Interviewer: The target is a thioredoxin family protein from Entomospira: MRITILGTGSTYCLALQEQIENILTRHQRAARINIENDMDTIATYDVNITPAIVRNGVLVYDKGYPISMEQLERILLG

The starting minibinder is: MEKEERYIVTFSNSEEGDKAVVNVSVRIVDSSGEVRRFRFKIPVKRPLTLEERDKLQEAVMEYLEKHPDKIEELPALLELLLEEIF

Structure prediction before any mutation:
């Protein structure tokens, strides 16, 4: 599984990163995670709010922080 | 042989002063649910592209699967691989 977190390294982006890592750890899931903070690269995803989540090349979340634990688990495990 | 451990490999670009840095975080989760964590930073000449980071992460995952007891050698492996990029 490949996860890209789109964001500028804000406290919100760091909190989302930790939540994602914790969920994957608890469920014993292997993953490659990238934190993308380059503005030109983020712009290619057509998002209005960061942080956002790209899973396996597909934008799956774009409503910023916070995200509910239930929604985040569906995005990562579903 | 079956995999007994799971790896979560997180890369990010940052700057420390005037130099680019790749931050590397590895979580190792065994079948019992025990977690080990390793974090380190590698200075780089410029921020890595997403393609470059993906390629390096694939190499890291492959290395850890073959040599799970040698995670402390990851910084040296990555420095070697970065020489091929730069």

Where do they meet?

Designer: Every structure and outcome here is computed rather than measured, so real binding may differ. The binder's first strand pairs with the backbone of target Ala31, Ile33 and Ile35. On one side, binder Arg27 reaches Glu18 and Glu21 on a target helix. On the other, the binder's first helix faces target Arg2, Arg32, Asn34 and Glu36.

Interviewer: Is the binder worse after Ile8→Val, Arg27→Met, Leu50→Phe and Glu58→Met?

Designer: Yes, it is predicted to bind far worse than the reference, the best design so far. The pose changes, taking binder positions 8 and 27 to target Met39. Losing Arg27's salt bridges may help unseat it.

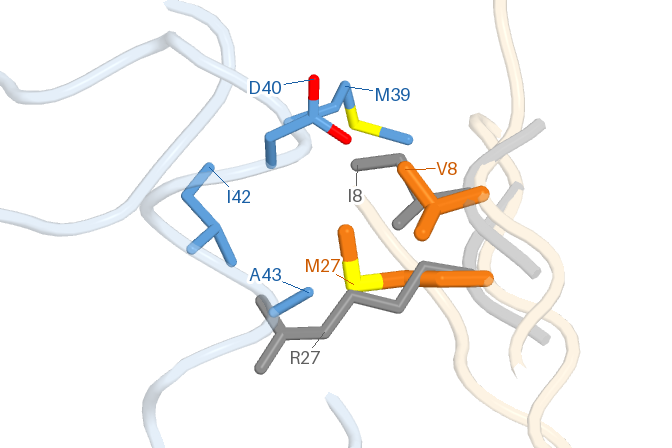
Arg27→Met and Ile8→Val near target Met39, Ile42 and Ala43, with the old binder overlaid on the new pose (old side chains gray, new orange, target blue). Here and below, any dashes link polar atoms that lie close in one sampled model; a bond that most other predictions lack is treated as absent in the text.

Interviewer: Would a variant with Tyr7→Leu, Ile8→Tyr, Ser32→Thr and Arg39→Tyr bind better or worse?

Designer: Far worse in the prediction, with no reliable placement. Binder Ile8 nestles against target Leu24, Thr25 and Ile33, where tyrosine may be too bulky.

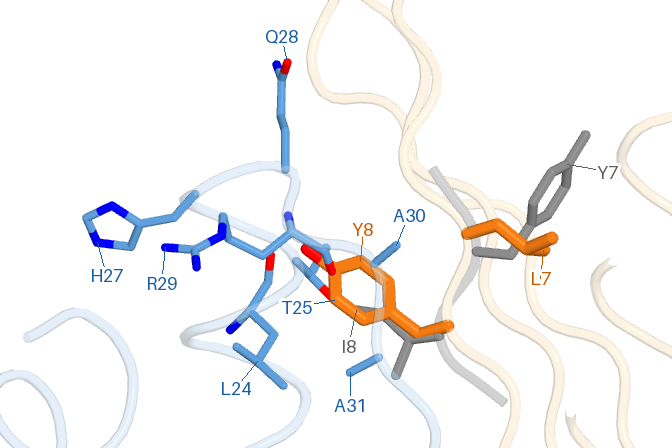
Ile8→Tyr and Tyr7→Leu overlaid on the reference pose, near target Leu24, Thr25 and Ala31.

Interviewer: Are Ile8→Met, Phe11→Gly, Arg27→Ile and Gln57→Glu harmful or helpful?

Designer: Very harmful, as modelled, and the pose is uncertain. Isoleucine cannot replace Arg27's salt bridges, and glycine may loosen the pairing strand.

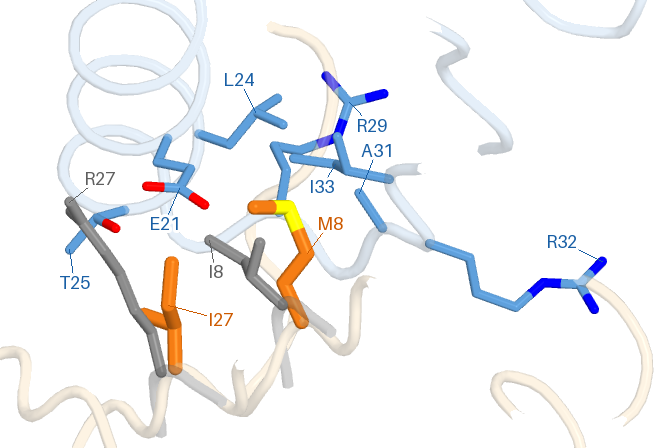
Ile8→Met and Arg27→Ile overlaid on the reference pose, near target Glu21, Leu24 and Thr25.

Interviewer: Is binding worse after Arg27→His, Leu50→Phe, Asp54→Phe and Glu58→Ile?

Designer: Yes, predicted binding is far worse, without a dependable pose. Binder Arg27 and Asp54 supply salt bridges on opposite flanks, and removing both charges is probably costly.

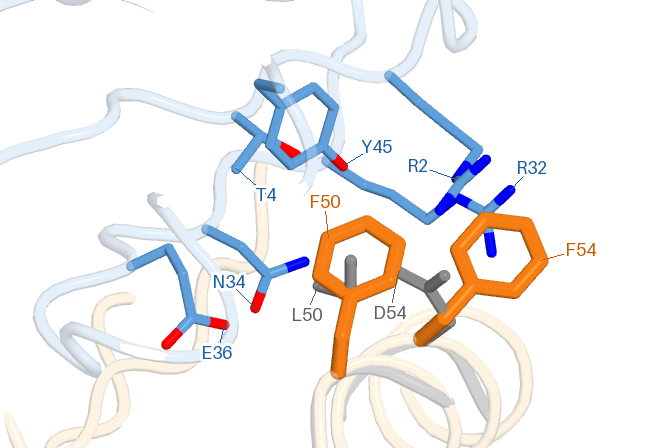
Leu50→Phe and Asp54→Phe overlaid on the reference pose, near target Arg2, Arg32 and Asn34.

Interviewer: Better or worse with Val9→Lys, Ser31→Leu, Arg53→Trp and Glu58→Ile?

Designer: Much worse, with no convincing complex predicted. Tryptophan cannot reproduce Arg53's salt bridge to target Glu36, and the lysine may repel target Arg32.

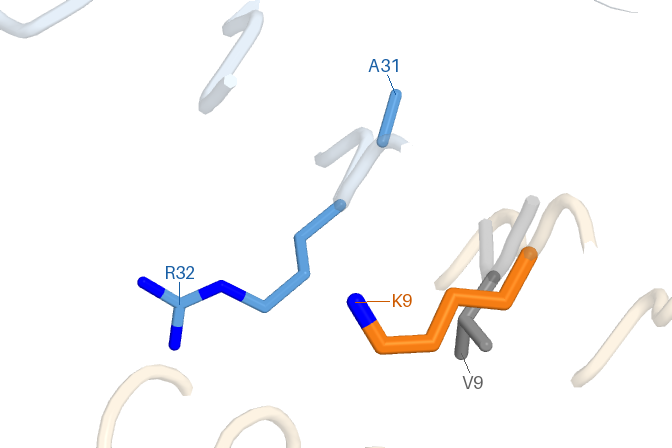
Val9→Lys overlaid on the reference pose, near target Ala31 and Arg32.

Interviewer: Do Ser12→Ala, Ser25→Arg and Leu50→Phe harm or help?

Designer: They help in the prediction, and this variant becomes the reference. On the binder's second strand, Ser25 has no steady partner, whereas arginine forms salt bridges with target Glu18 and Glu21. Ala12 and Phe50 keep their predecessors' contacts with target Ile35 and Asn34 respectively, though binder Asp54 and Gln57 lose hydrogen bonds to that asparagine. The added charge plausibly suits the acidic patch, but no edit is isolated.

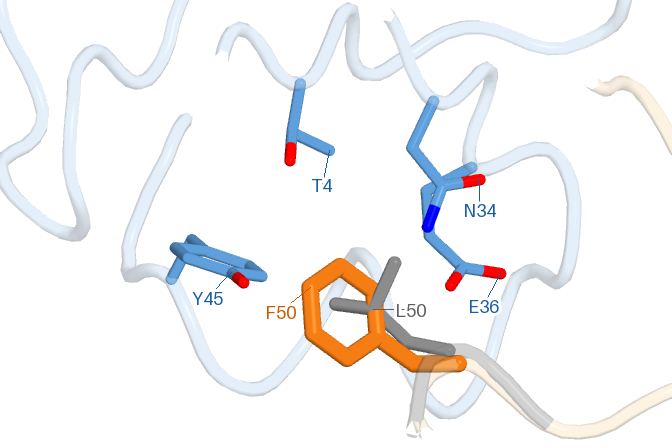
Leu50→Phe near target Thr4, Asn34, Glu36 and Tyr45.

Interviewer: Is the binder worse after Arg25→Tyr, Arg27→Tyr and Gln57→Ile?

Designer: Yes, far worse as modelled. The pose shifts, with Tyr27 against target Thr8 and Met39, and Ile57 against target Ile49. This suggests the arginines help set the orientation.

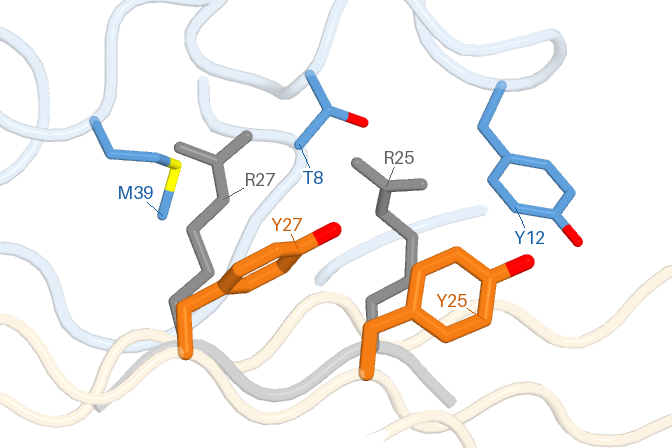
Arg27→Tyr and Arg25→Tyr near target Thr8, Tyr12 and Met39, with the old binder overlaid on the new pose.

Interviewer: Would the variant with Phe11→Trp, Arg25→Gln, Arg27→Ser and Arg53→Leu bind the target better or worse than the reference?

Designer: Far worse is the expectation, with placement unresolved. Neutral side chains replace the arginines serving target Glu18, Glu21 and Glu36, probably sacrificing that attraction.

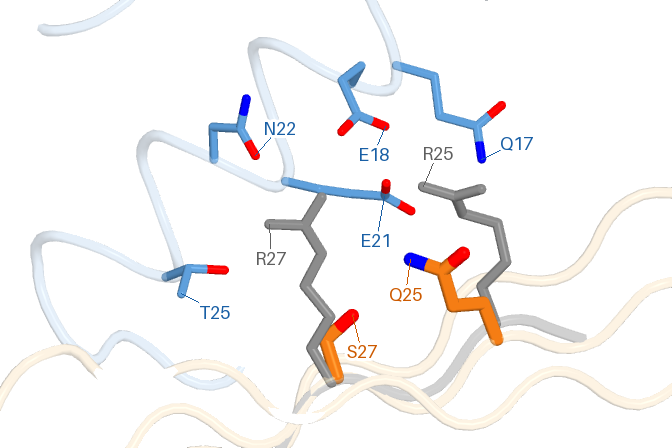
Arg27→Ser and Arg25→Gln overlaid on the reference pose, near target Glu18, Glu21 and Asn22.

Interviewer: Are Ile8→Tyr, Arg25→Asn, Phe50→Thr and Met61→Val harmful or helpful?

Designer: Very harmful, leaving no trustworthy predicted pose. Tyrosine may again crowd the target helix, asparagine lacks Arg25's charge, and the smaller residues at 50 and 61 may cover target Asn34 and Arg32 poorly.

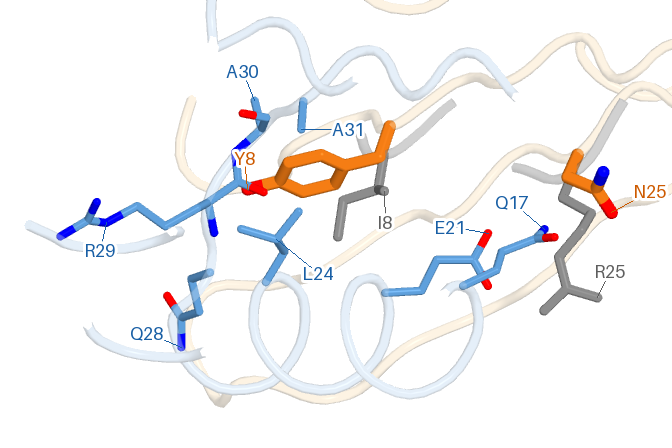
Ile8→Tyr and Arg25→Asn overlaid on the reference pose, near target Glu21 and Leu24.

Interviewer: Is binding worse after Ala12→Leu, Arg53→Thr and Glu58→Pro?

Designer: Yes, far worse by prediction, and the arrangement is unclear. Threonine gives up the salt bridge to target Glu36, while proline may disrupt the binder's helix.

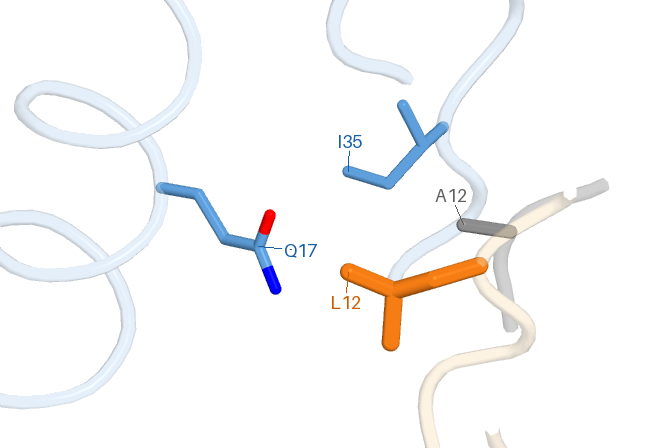
Ala12→Leu overlaid on the reference pose, near target Gln17 and Ile35.

Interviewer: Better or worse with Phe11→Val, Phe50→Leu, Asp54→Asn and Gln57→Leu?

Designer: Neither; predicted binding is about the same, so the reference stays. Val11 preserves the backbone pairing, and Leu57 lies against target Arg32 and Ile33. Position 54 loses its salt bridges to target Arg2 and Arg32, but binder Glu58 takes them up, perhaps compensating.

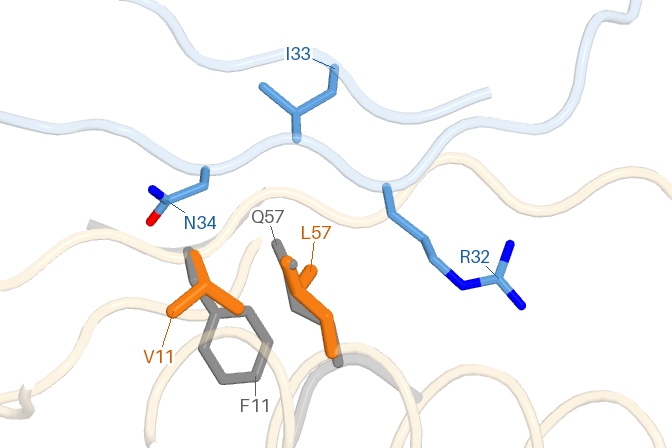
Gln57→Leu and Phe11→Val near target Arg32, Ile33 and Asn34.

Interviewer: Do Val9→Asn, Arg25→Glu and Asp54→Glu harm or help?

Designer: They harm the modelled complex greatly, leaving its geometry in doubt. Reversing the charge at binder position 25 probably repels target Glu18 and Glu21, and asparagine generally suits a strand less than valine does.

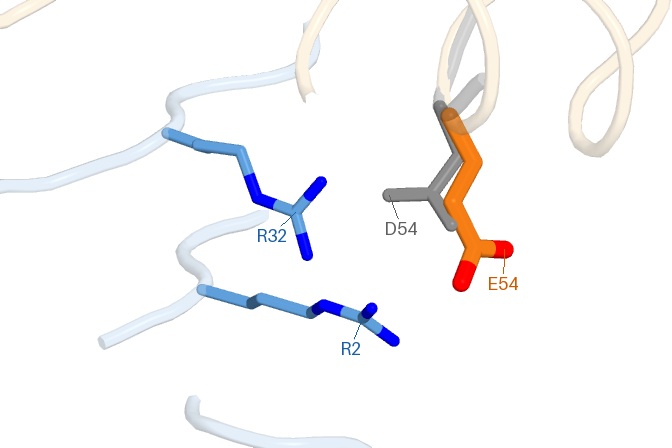
Asp54→Glu overlaid on the reference pose, near target Arg2 and Arg32.

Interviewer: Is the binder worse after Arg6→His, Arg27→Lys and Glu58→Ala?

Designer: Yes, it is expected to bind worse. His6 gains a hydrogen bond to the backbone of target Gln28. Lys27 keeps the salt bridge to target Glu21 but loses Glu18, Asn22 and Thr25, suggesting that arginine's broad, hydrogen-bonding tip matters beyond its charge.

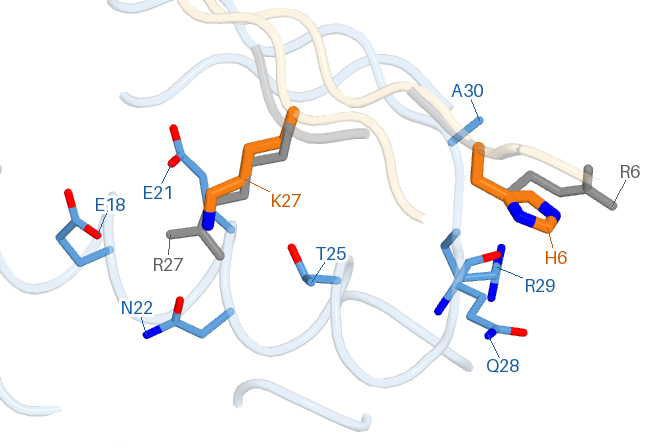
Arg27→Lys and Arg6→His near target Glu18, Glu21 and Gln28.

Interviewer: Would the variant with Phe50→Glu, Lys55→Glu and Glu62→Lys bind better or worse than the reference?

Designer: Far worse as computed, with no settled placement. Glu50 replaces a ring resting on target Asn34 and may repel nearby target Glu36. Positions 55 and 62 have no steady target partners, so contacts cannot explain their role.

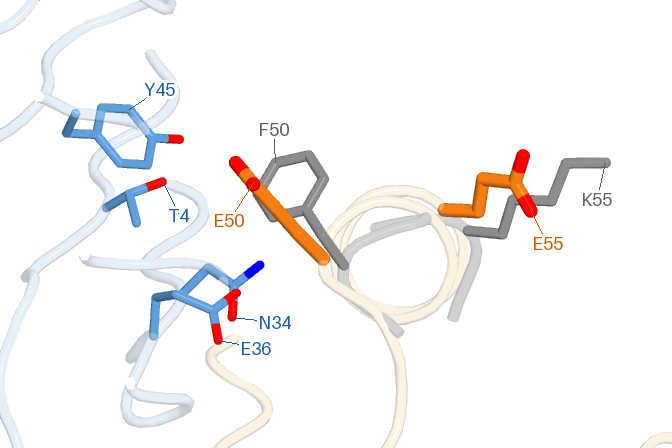
Phe50→Glu and Lys55→Glu overlaid on the reference pose, with target Asn34 and Glu36.

Interviewer: Are Tyr7→Gln, Phe11→Tyr, Val35→Tyr and Gln57→Leu harmful or helpful?

Designer: Very harmful in the prediction, which cannot place the binder reliably. Tyrosine may not fit where Val35 meets target Thr25. Positions 7 and 11 bond through their backbones, so those contacts explain little.

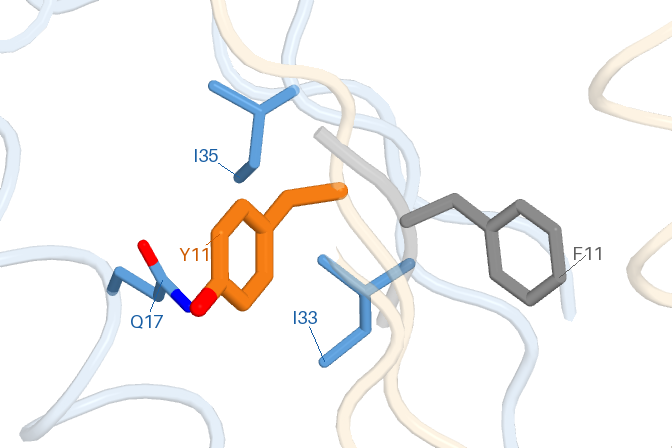
Phe11→Tyr overlaid on the reference pose, near target Gln17, Ile33 and Ile35.

Interviewer: Is binding worse after Tyr7→Ala, Asp30→Lys and Arg53→Lys?

Designer: Yes, far worse, with no credible pose predicted. Lysine may fail to engage target Asn34 and Glu36 as Arg53 does, and alanine may weaken the pairing strand.

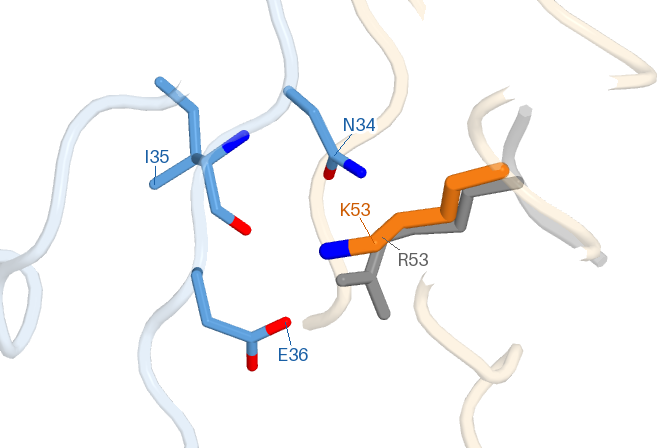
Arg53→Lys overlaid on the reference pose, near target Asn34, Ile35 and Glu36.

Interviewer: Better or worse with Arg6→Ala, Val9→Ile, Gln57→Leu and Glu58→Asp?

Designer: Better in the prediction, and these edits carry forward. Where Glu58 only grazes target Arg32, the shorter Asp58 forms salt bridges with it and target Arg2. Leu57 gives up a hydrogen bond to target Ile33 but rests against Arg32 and Asn34. Ala6 and Ile9 retain the earlier contacts, and binder Phe50 and Arg53 add hydrogen bonds to the target strand. Improved charge pairing may contribute, though the edits share the credit.

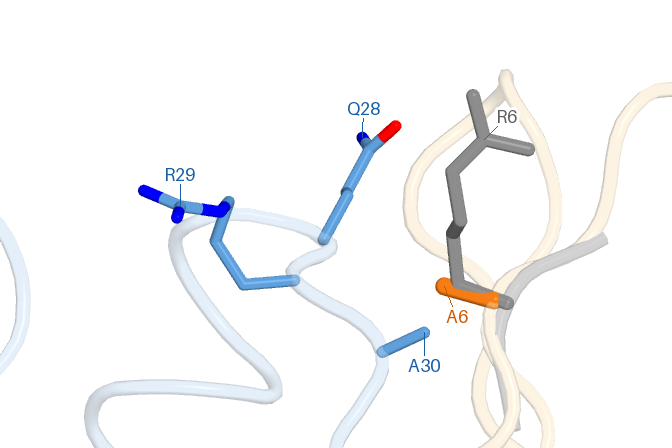
Arg6→Ala near target Gln28, Arg29 and Ala30.

Interviewer: Which design is best overall?

Designer: That variant, predicted to bind far better than the start. It carries Arg6→Ala, Val9→Ile, Ser12→Ala, Ser25→Arg, Leu50→Phe, Gln57→Leu and Glu58→Asp: MEKEEAYIITFANSEEGDKAVVNVRVRIVDSSGEVRRFRFKIPVKRPLTFEERDKLLDAVMEYLEKHPDKIEELPALLELLLEEIF

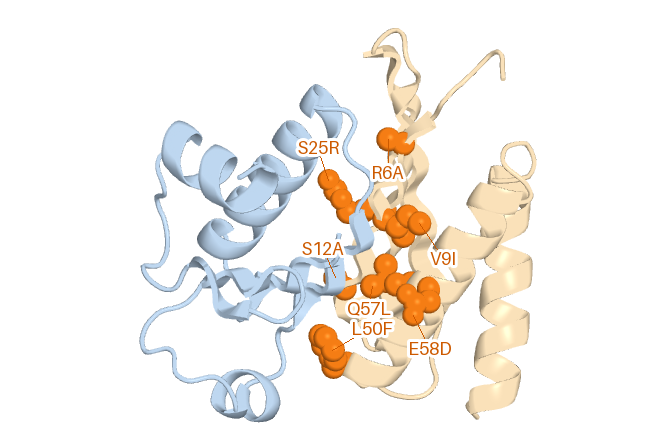
The final complex, with the target pale blue, the binder pale orange and side chains differing from the start as orange spheres.

Interviewer: What does this target want from a binder?

Designer: The predictions favor a strand whose positions 7, 9 and 11 pair with target Ala31, Ile33 and Ile35, with isoleucine at 8 against target Leu24 and Thr25. Around it they favor complementary charges: arginines at 25 and 27 for target Glu18 and Glu21, arginine at 53 for target Glu36, and aspartates at 54 and 58 for the target's Arg2 and Arg32 patch. Hydrophobic side chains at 50, 57 and 61 cover target Asn34 and Arg32.

They disfavor variants that replace those binder arginines, even with lysine at 27 or 53, put acids at 25 or 50, or introduce tyrosine at 8, glycine in the strand or proline in the helix. Because the edits come in groups, each single-position preference remains an inference.